The target is a STAS/SEC14 domain-containing protein from Hymenobacter.

Target sequence: MPSRLFAPHPGHSSAPQLSDLQLLQELPHLRLLSDAATELLWADWRGPQTAATVQEGAEAVLAAVQAGGYTKLLNDNTHLTAMNVTAQEWDSIQVLPRLFSAGLQYLAWVYPSDPRGRCHTDSSVNRSPWPLVLTFEERQMALEWLWEH

Starting minibinder: SKKKLYRLYAQLLFAVEIKGGSKEAVEALEKLYEKVKDMDDKEALKILTDAAKFIIKYNEYKNQ

Backbone model:
Amino acid sequence: MPSRLFAPHPGHSSAPQLSDLQLLQELPHLRLLSDAATELLWADWRGPQTAATVQEGAEAVLAAVQAGGYTKLLNDNTHLTAMNVTAQEWDSIQVLPRLFSAGLQYLAWVYPSDPRGRCHTDSSVNRSPWPLVLTFEERQMALEWLWEH
Amino acid sequence: SKKKLYRLYAQLLFAVEIKGGSKEAVEALEKLYEKVKDMDDKEALKILTDAAKFIIKYNEYKNQ
């Protein structure tokens, strides 16, 4: 029987598990976790959001990128339950160019279930030339995309 | 799975188009998709992402 043990082949790496990330900051509506080795930041948005909480969270993400030098952001909206933000309020929250200036290269945006939040996600994808943004229905494919870079 | 890859490829193609990719660069990305679409989705997406990023950065450099 050929061996089925189980070191990864040369050149293959397994993606880190989200459970292995280190907690950087916890707000009532957003957790930030990171993996310095892969330069990955996970923004885990939770519960209902308003313009004020989105603004606060966006500034926290920016500060984390500035301080930690993360090049990859998992912008995770799977635990977001309501996006109580108007289109006008959303347009006033312009964080993507500042994230790129701080070093962010890739942003994986995982959709919320909230329909207004989904519209805001779609409206944001090409608002800025950088970072490179892709949207995902599922967190796993978003993680895999980020970890390949 | 292949629907998911196509959707992500379409986003990359659109990003190249709006960020000043030449007709030749757009066509090159389209041809690349046809070559990689039957590979493992993760591998295909990495190849397409790297190509799109290169095209966009080259256009920025060229147009400075």
């Amino acid at each position: 029987m050929p061996s089925r043990l189980f070191a990864p082949h040369p050149g293959h790496s397994s993606a880190p598990q989200l459970s292995d990330l280190q907690l950087l900051q916890e707000l009532p509506h957003l957790r930030l976790l990171s993996d310095a080795a892969t330069e990955l930041l996970w923004a885990d948005w939770r519960g209902p959001q308003t313009a004020a909480t989105v603004q606060e969270g966006a500034e926290a993400v920016l500060a984390a990128v500035q301080a930690g030098g993360y090049t990859k952001l998992l912008n995770d909206n799977t635990h977001l339950t309501a996006m109580n933000v108007t289109a006008q309020e959303w347009d006033s929250i312009q964080v993507l160019p500042r994230l790129f200036s701080a070093g962010l290269q890739y942003l994986a945006w995982v959709y919320p279930s909230d329909p207004r939040g989904r519209c805001h996600t779609d409206s944001s994808v090409n608002r800025s030339p950088w970072p490179l943004v892709l949207t995902f229905e599922e967190r796993q494919m978003a993680l895999e995309w980020l970890w390949e870079h | 799975s292949k629907k998911k890859l196509y959707r992500l490829y379409a986003q990359l193609l659109f990003a190249v188009e709006i960020k000043g990719g030449s007709k030749e660069a757009v066509e090159a990305l389209e041809k690349l998709y046809e070559k990689v679409k039957d590979m493992d989705d993760k591998e295909a997406l990495k190849i397409l992402t790297d190509a799109a990023k290169f095209i966009i950065k080259y256009n920025e450099y060229k147009n400075q």

All structures and outcomes here are computed predictions, untested at the bench.

The first mutant changes the binder's Lys53→Trp, and the predicted verdict is weaker binding. In helix 3, the lysine hydrogen-bonds to target Tyr106 and lies against Tyr106 and Trp130. Tryptophan touches Gln105, Tyr106 and Leu132 but gives up the hydrogen bond and Trp130, apparently a poor trade.

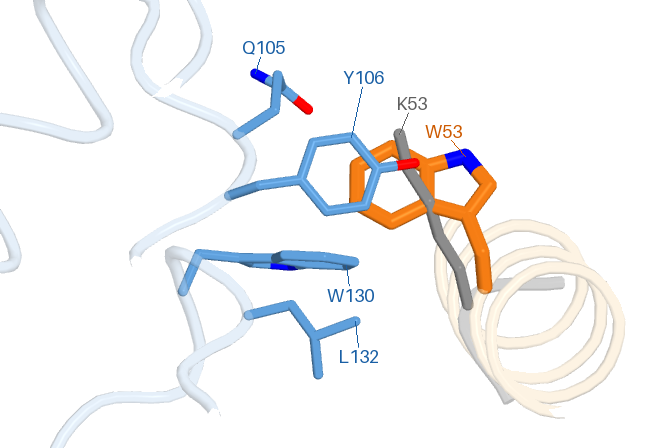
Lys53→Trp, with the old side chain gray, the new one orange, and target Gln105, Tyr106, Trp130 and Leu132 blue. In every panel, a dashed line is a polar contact in that particular model; the text follows the consensus of the predictions, so the two can differ.

By the model's reckoning, the Lys46→Asp mutant binds more weakly than the running best, still the starting design. This helix 3 lysine hydrogen-bonds to the backbone of target Glu148. Aspartate loses that bond and puts a negative charge beside the glutamate, so repulsion probably contributes.

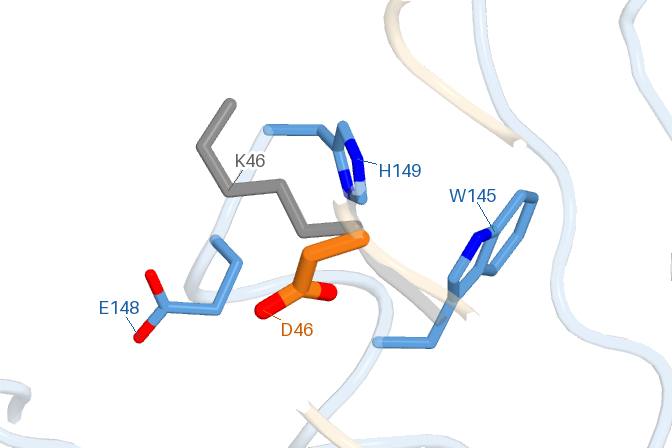
Lys46→Asp beside target Trp145, Glu148 and His149.

Here Thr49→Leu sharply lowers predicted binding. The threonine, in helix 3, hydrogen-bonds to target Trp145 and nestles against Trp145 and His149. With leucine, the binder cannot be placed reliably. The extra bulk and the missing hydroxyl are both plausible causes.

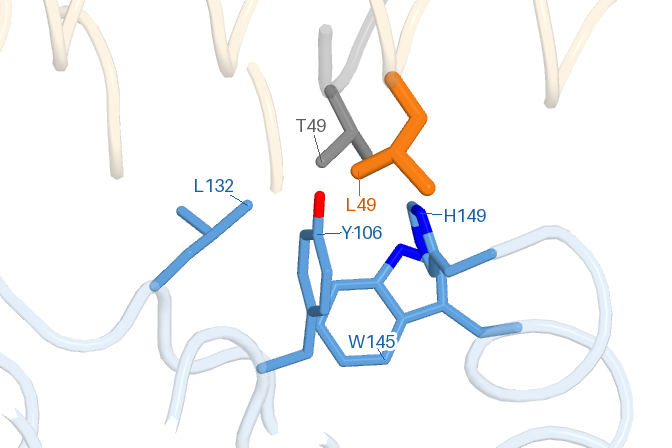
Thr49→Leu with target Tyr106, Leu132, Trp145 and His149.

For Gln11→Trp, the computed verdict is strongly destabilizing for binding. From helix 1, the glutamine rests on target Leu134 and hydrogen-bonds to both the backbone and side chain of Thr135, in a strand. The mutant has no trustworthy bound structure. An amide can donate and accept hydrogen bonds, a role the large indole probably cannot fill.

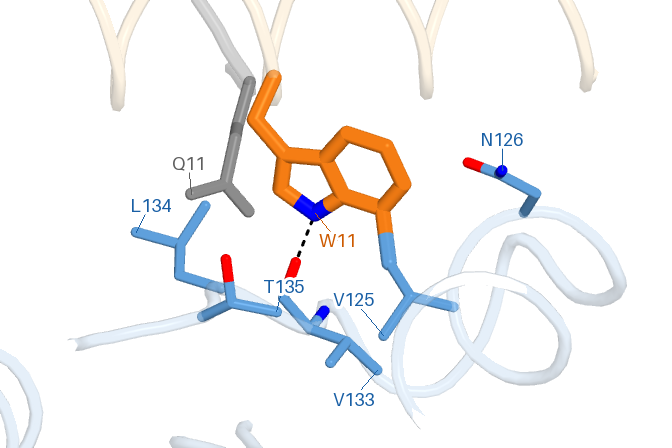
Gln11→Trp near target Val125, Asn126, Val133, Leu134 and Thr135.

The model rates the Asp50→Thr mutant about as good a binder as the running best. The aspartate in helix 3 only grazes target His149, and threonine makes no lasting contact, so little seems at stake. The change is not kept.

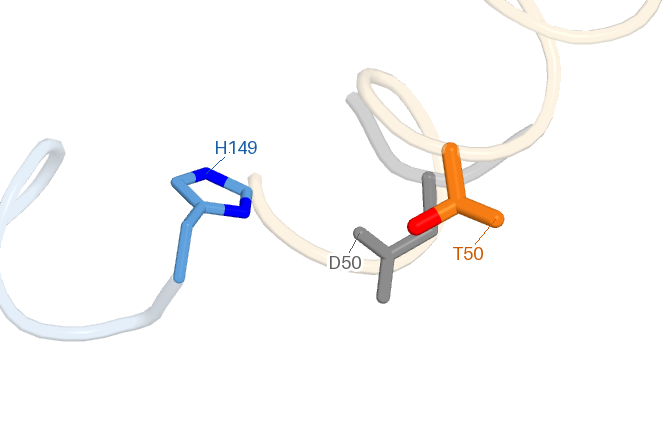
Asp50→Thr beside target His149.

With Gln11→Tyr, predicted binding falls steeply, and no convincing docked arrangement emerges. Tyrosine does offer a hydroxyl, but at the tip of a rigid ring it is probably misplaced for recreating glutamine's bonds to target Thr135.

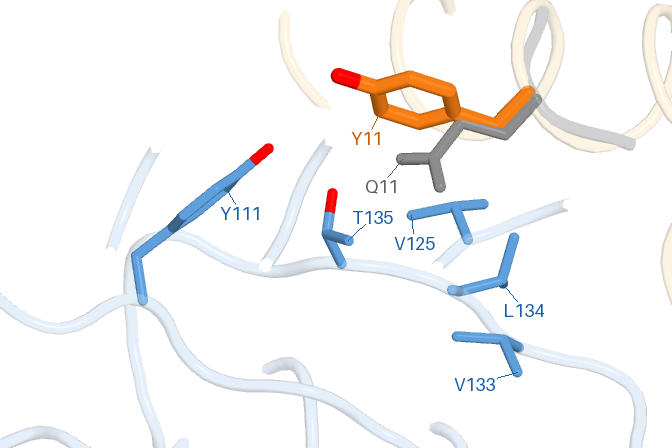
Gln11→Tyr laid onto the earlier pose, with target Tyr111, Val133, Leu134 and Thr135.

The change Lys4→Arg is predicted to destabilize binding. At the start of helix 1, either side chain forms a salt bridge with target Glu138 and leans on Met141. The contacts therefore don't explain the drop.

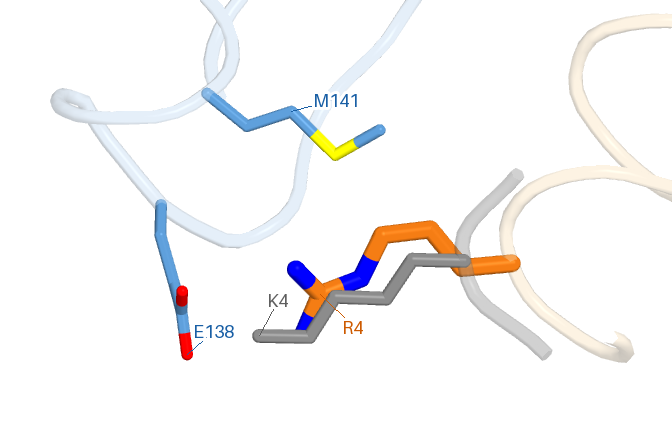
Lys4→Arg with target Glu138 and Met141.

By the model's estimate, the Gln11→Phe mutant is a far weaker binder than the running best. Its placement on the target is uncertain, and the ring has no polar group to offer target Thr135. Trp, Tyr and Phe all fare badly here, suggesting that aromatic surface cannot replace glutamine's hydrogen bonds.

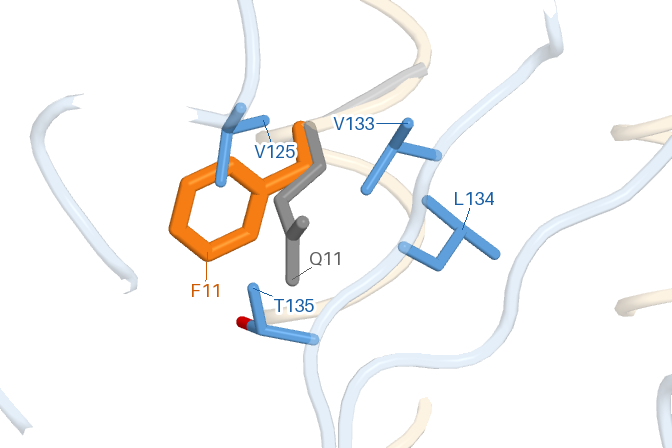
Gln11→Phe laid onto the earlier pose, with target Val125, Val133, Leu134 and Thr135.

Here Lys62→Leu raises predicted binding, and this mutant becomes the running best. Neither residue, near the end of helix 3, keeps in touch with the target, while binder Lys53 loses its packing against target Tyr106. Leucine might help the binder's own helix, but the contacts don't account for the gain.

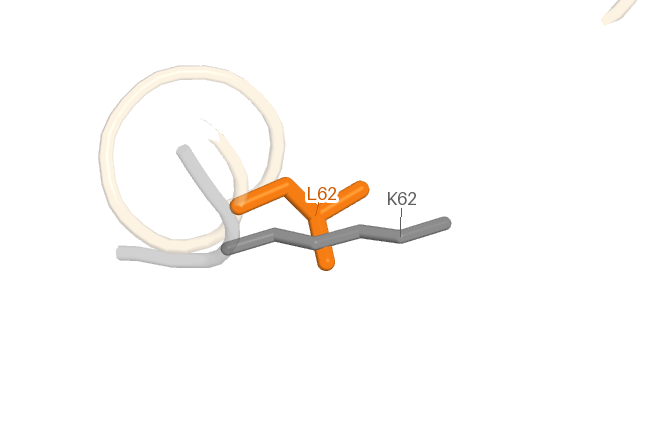
Lys62→Leu, with no target residue near enough to draw.

For Lys53→Ile, made with Leu62 in place, the predicted verdict is much weaker binding. Isoleucine sits against target Tyr106 and Leu132 but loses the hydrogen bond to Tyr106 and the contact with Trp130. Binder Lys4 and Leu8 also come away from target Met141, so the cost may be spread across the interface.

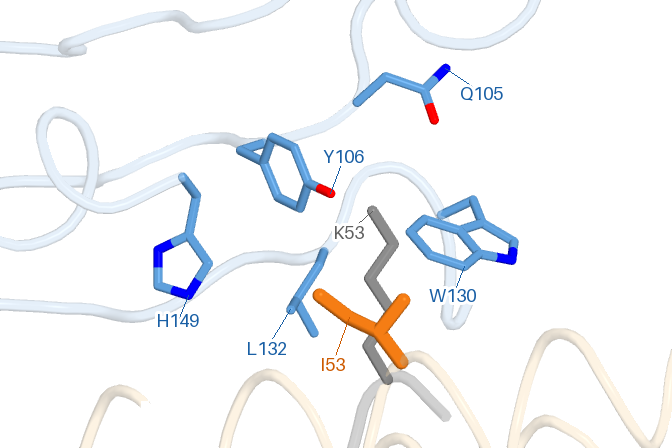
Lys53→Ile among target Gln105, Tyr106, Trp130, Leu132 and His149.

The mutant combining Gln11→Lys, Thr49→Gln and Glu60→Phe is, by the model's reckoning, far weaker than the running best. The original residues hydrogen-bond to target Thr135, Trp145 and Trp130, respectively. Replacing them together leaves no dependable complex, and the blame cannot be pinned on any one change.

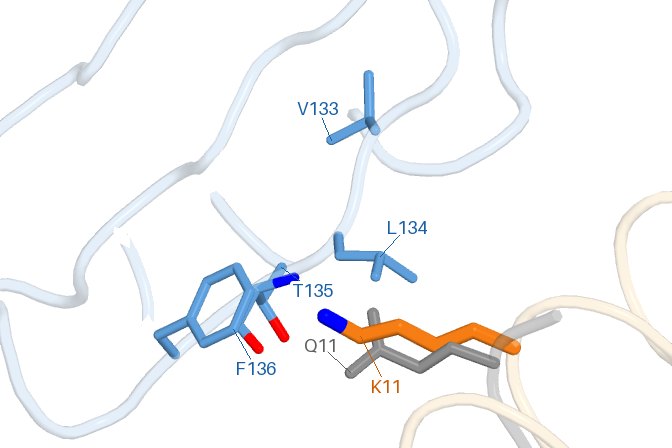
Gln11→Lys laid onto the earlier pose, with target Val133, Leu134, Thr135 and Phe136.

Together, Ala15→Thr, Lys46→Gln and Glu60→Trp greatly lower predicted binding. Beforehand, the alanine just brushes target Asn126, the lysine lies against Glu148, and the glutamate hydrogen-bonds to Trp130. The mutant cannot be docked with confidence, so the cause stays unresolved.

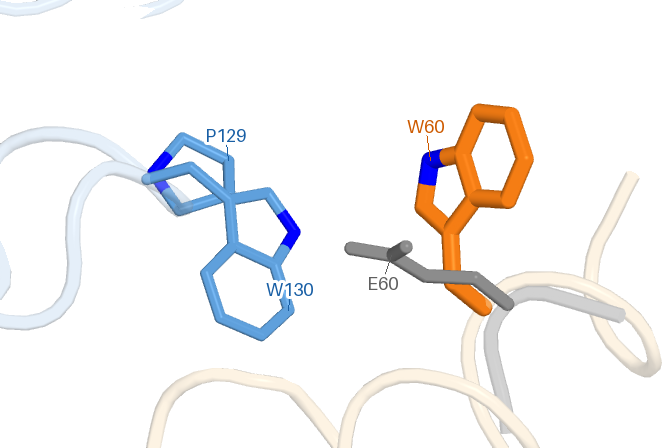
Glu60→Trp laid onto the earlier pose, with target Pro129 and Trp130.

For Lys19→Phe, the computed verdict is strongly stabilizing for binding. The helix 1 lysine hydrogen-bonds to target Asn126 and the backbone of Ser128 and Pro129. Phenylalanine gives up those bonds and lies against the same loop residues. Aromatic rings pair well with proline and cost less to remove from water than a charge does, which may explain the gain. Phe19 joins Leu62 in the running best.

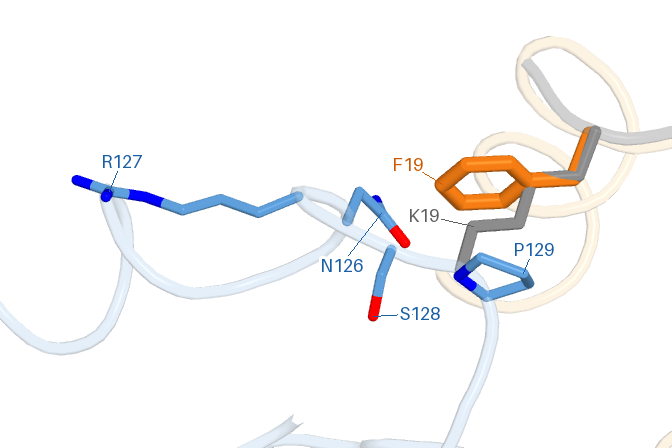
Lys19→Phe beside target Asn126, Arg127, Ser128 and Pro129.

On this new background, the model judges the Lys53→Ile mutant a weaker binder than the running best. Isoleucine now retains contact with target Trp130 and Tyr106 and adds Leu132, but still lacks the hydrogen bond to Tyr106. Keeping Trp130 may be why the penalty is smaller than before.

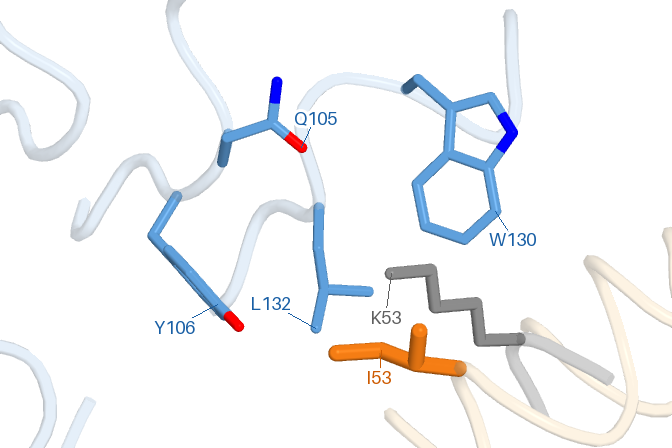
Lys53→Ile with target Gln105, Tyr106, Trp130 and Leu132.

Here Ala15→Lys keeps predicted binding steady and is not carried forward. Where alanine hardly reaches target Asn126 from helix 1, lysine hydrogen-bonds to it and to the backbone of Val125 and Val133, while lying along Leu132 and Val133. The cost of burying a charge, and binder Leu12's lost contact with target Leu132, may cancel those gains.

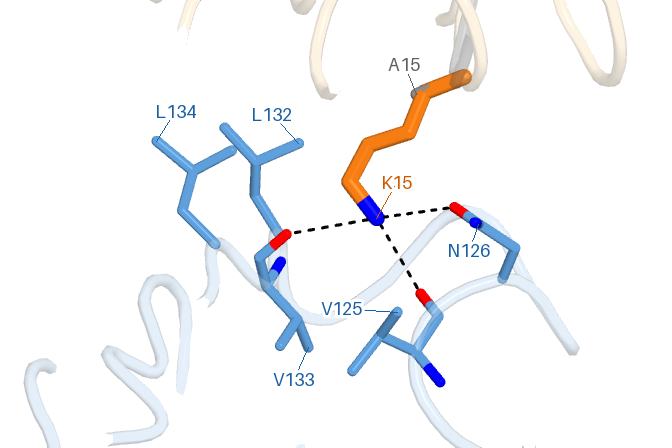
Ala15→Lys among target Val125, Asn126, Leu132, Val133 and Leu134.

The changes Arg7→Lys, Thr49→Val and Lys53→Arg are jointly predicted to destabilize binding. In helix 1, Lys7 loses arginine's hydrogen bonds to target Thr135. Val49 still touches target Trp145 and His149 but cannot hydrogen-bond, while Arg53 bonds to target Gln105 as well as Tyr106. The losses seem to outweigh the gain, though no change is isolated.

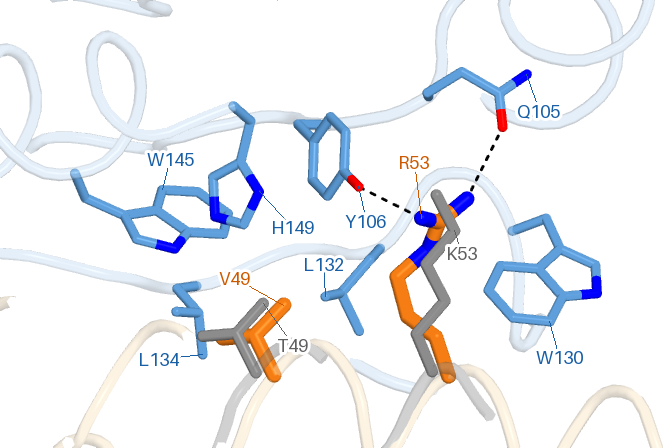
Lys53→Arg and Thr49→Val with target Gln105, Tyr106, Trp130, Trp145 and His149.

The mutant carrying Phe14→Lys, Ala15→Lys and Lys53→Ile is, by the model's reckoning, a stronger binder than the running best, and all three changes are kept. Binder position 14 only skims target Asn126 with either residue. Lys15 again bonds to target Val125, Asn126 and Val133, and Ile53 fits against target Tyr106, Trp130 and Leu132. On the same background, Lys15 alone is neutral and Ile53 alone is unfavorable. The benefit could come from Lys14, never tried alone, or from the changes cooperating.

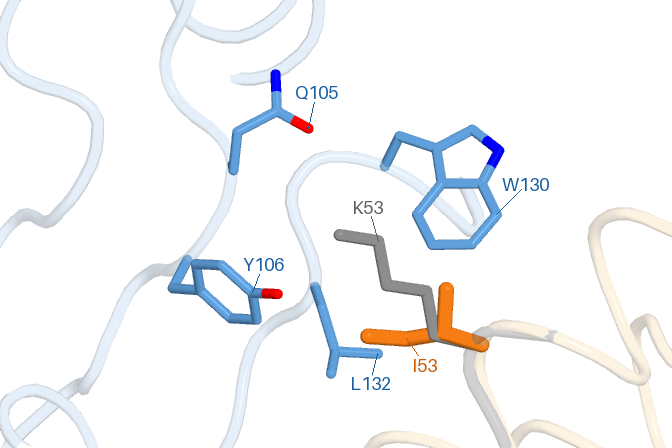
Lys53→Ile beside target Gln105, Tyr106, Trp130 and Leu132.

Here Leu12→Tyr, Ile56→Tyr and Lys57→Ile lower predicted binding. Tyr12 adds a hydrogen bond to target Trp145, Tyr56 adds one to the backbone of target Pro129, and Ile57 stays against target Trp130. However, binder Leu8, Gln11 and Lys15 lose packing with target Phe136, Thr135 and Val133, respectively. The larger rings may be nudging helix 1 off that strand.

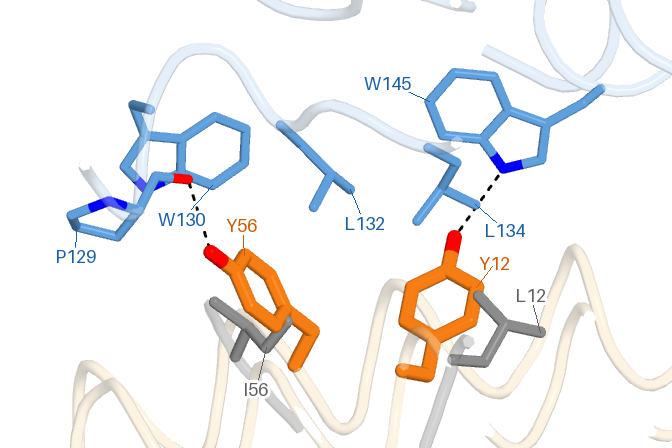
Ile56→Tyr and Leu12→Tyr, the old binder laid onto the new pose, with target Pro129, Trp130, Leu132, Leu134 and Trp145.

For Lys57→Ala, the predicted verdict is neutral for binding, and the lysine stays. It rests on target Trp130 from helix 3, whereas alanine scarcely reaches the ring, so this contact appears to contribute little.

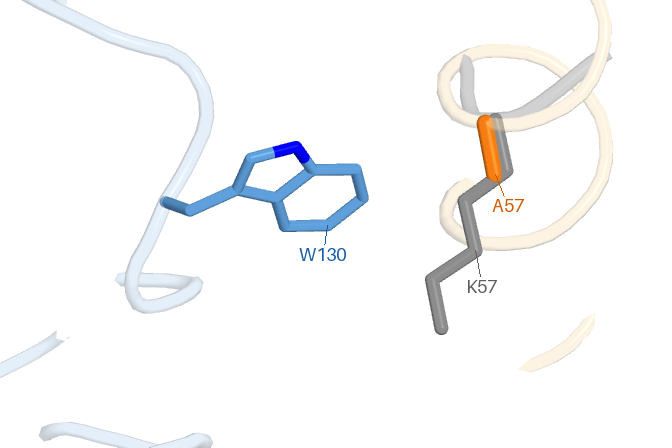
Lys57→Ala beside target Trp130.

The overall best carries Phe14→Lys, Ala15→Lys, Lys19→Phe, Lys53→Ile and Lys62→Leu. It is predicted to bind far better than the start, with a confidently modelled interface.

Best design: SKKKLYRLYAQLLKKVEIFGGSKEAVEALEKLYEKVKDMDDKEALKILTDAAIFIIKYNEYLNQ

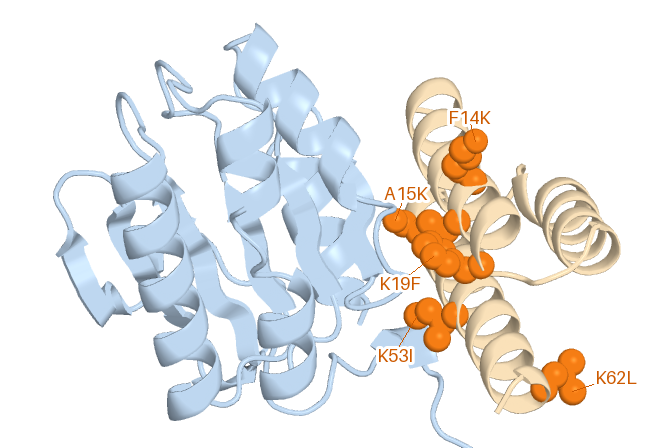
The whole final complex, target pale blue and binder pale orange, with side chains that differ from the start as orange spheres.

The predictions favor a binder that lays helix 1 along the target's Leu132–Phe136 strand and the loop before it. The clearest gain is phenylalanine at binder position 19, against target Asn126, Ser128 and Pro129. Position 11 favors glutamine, bonded to target Thr135, with Leu8 and Leu12 supplying nonpolar contact alongside. At position 4, lysine is preferred over arginine opposite target Glu138.

On helix 3, the predictions favor a small, hydrogen-bonding threonine at 49 against target Trp145. Ile56 and Glu60 meet target Trp130, though neither is changed alone. Position 53 prefers lysine among single changes, and isoleucine comes out ahead only with Lys14 and Lys15. Leucine at 62 helps from outside the interface, while positions 50 and 57 tolerate the single changes tried.

The model disfavors aromatic rings at binder position 11, leucine at 49, tryptophan at 53, and a negative charge at 46 beside target Glu148. It also argues against adding bulk for new hydrogen bonds when existing packing along the target's strand is lost in exchange.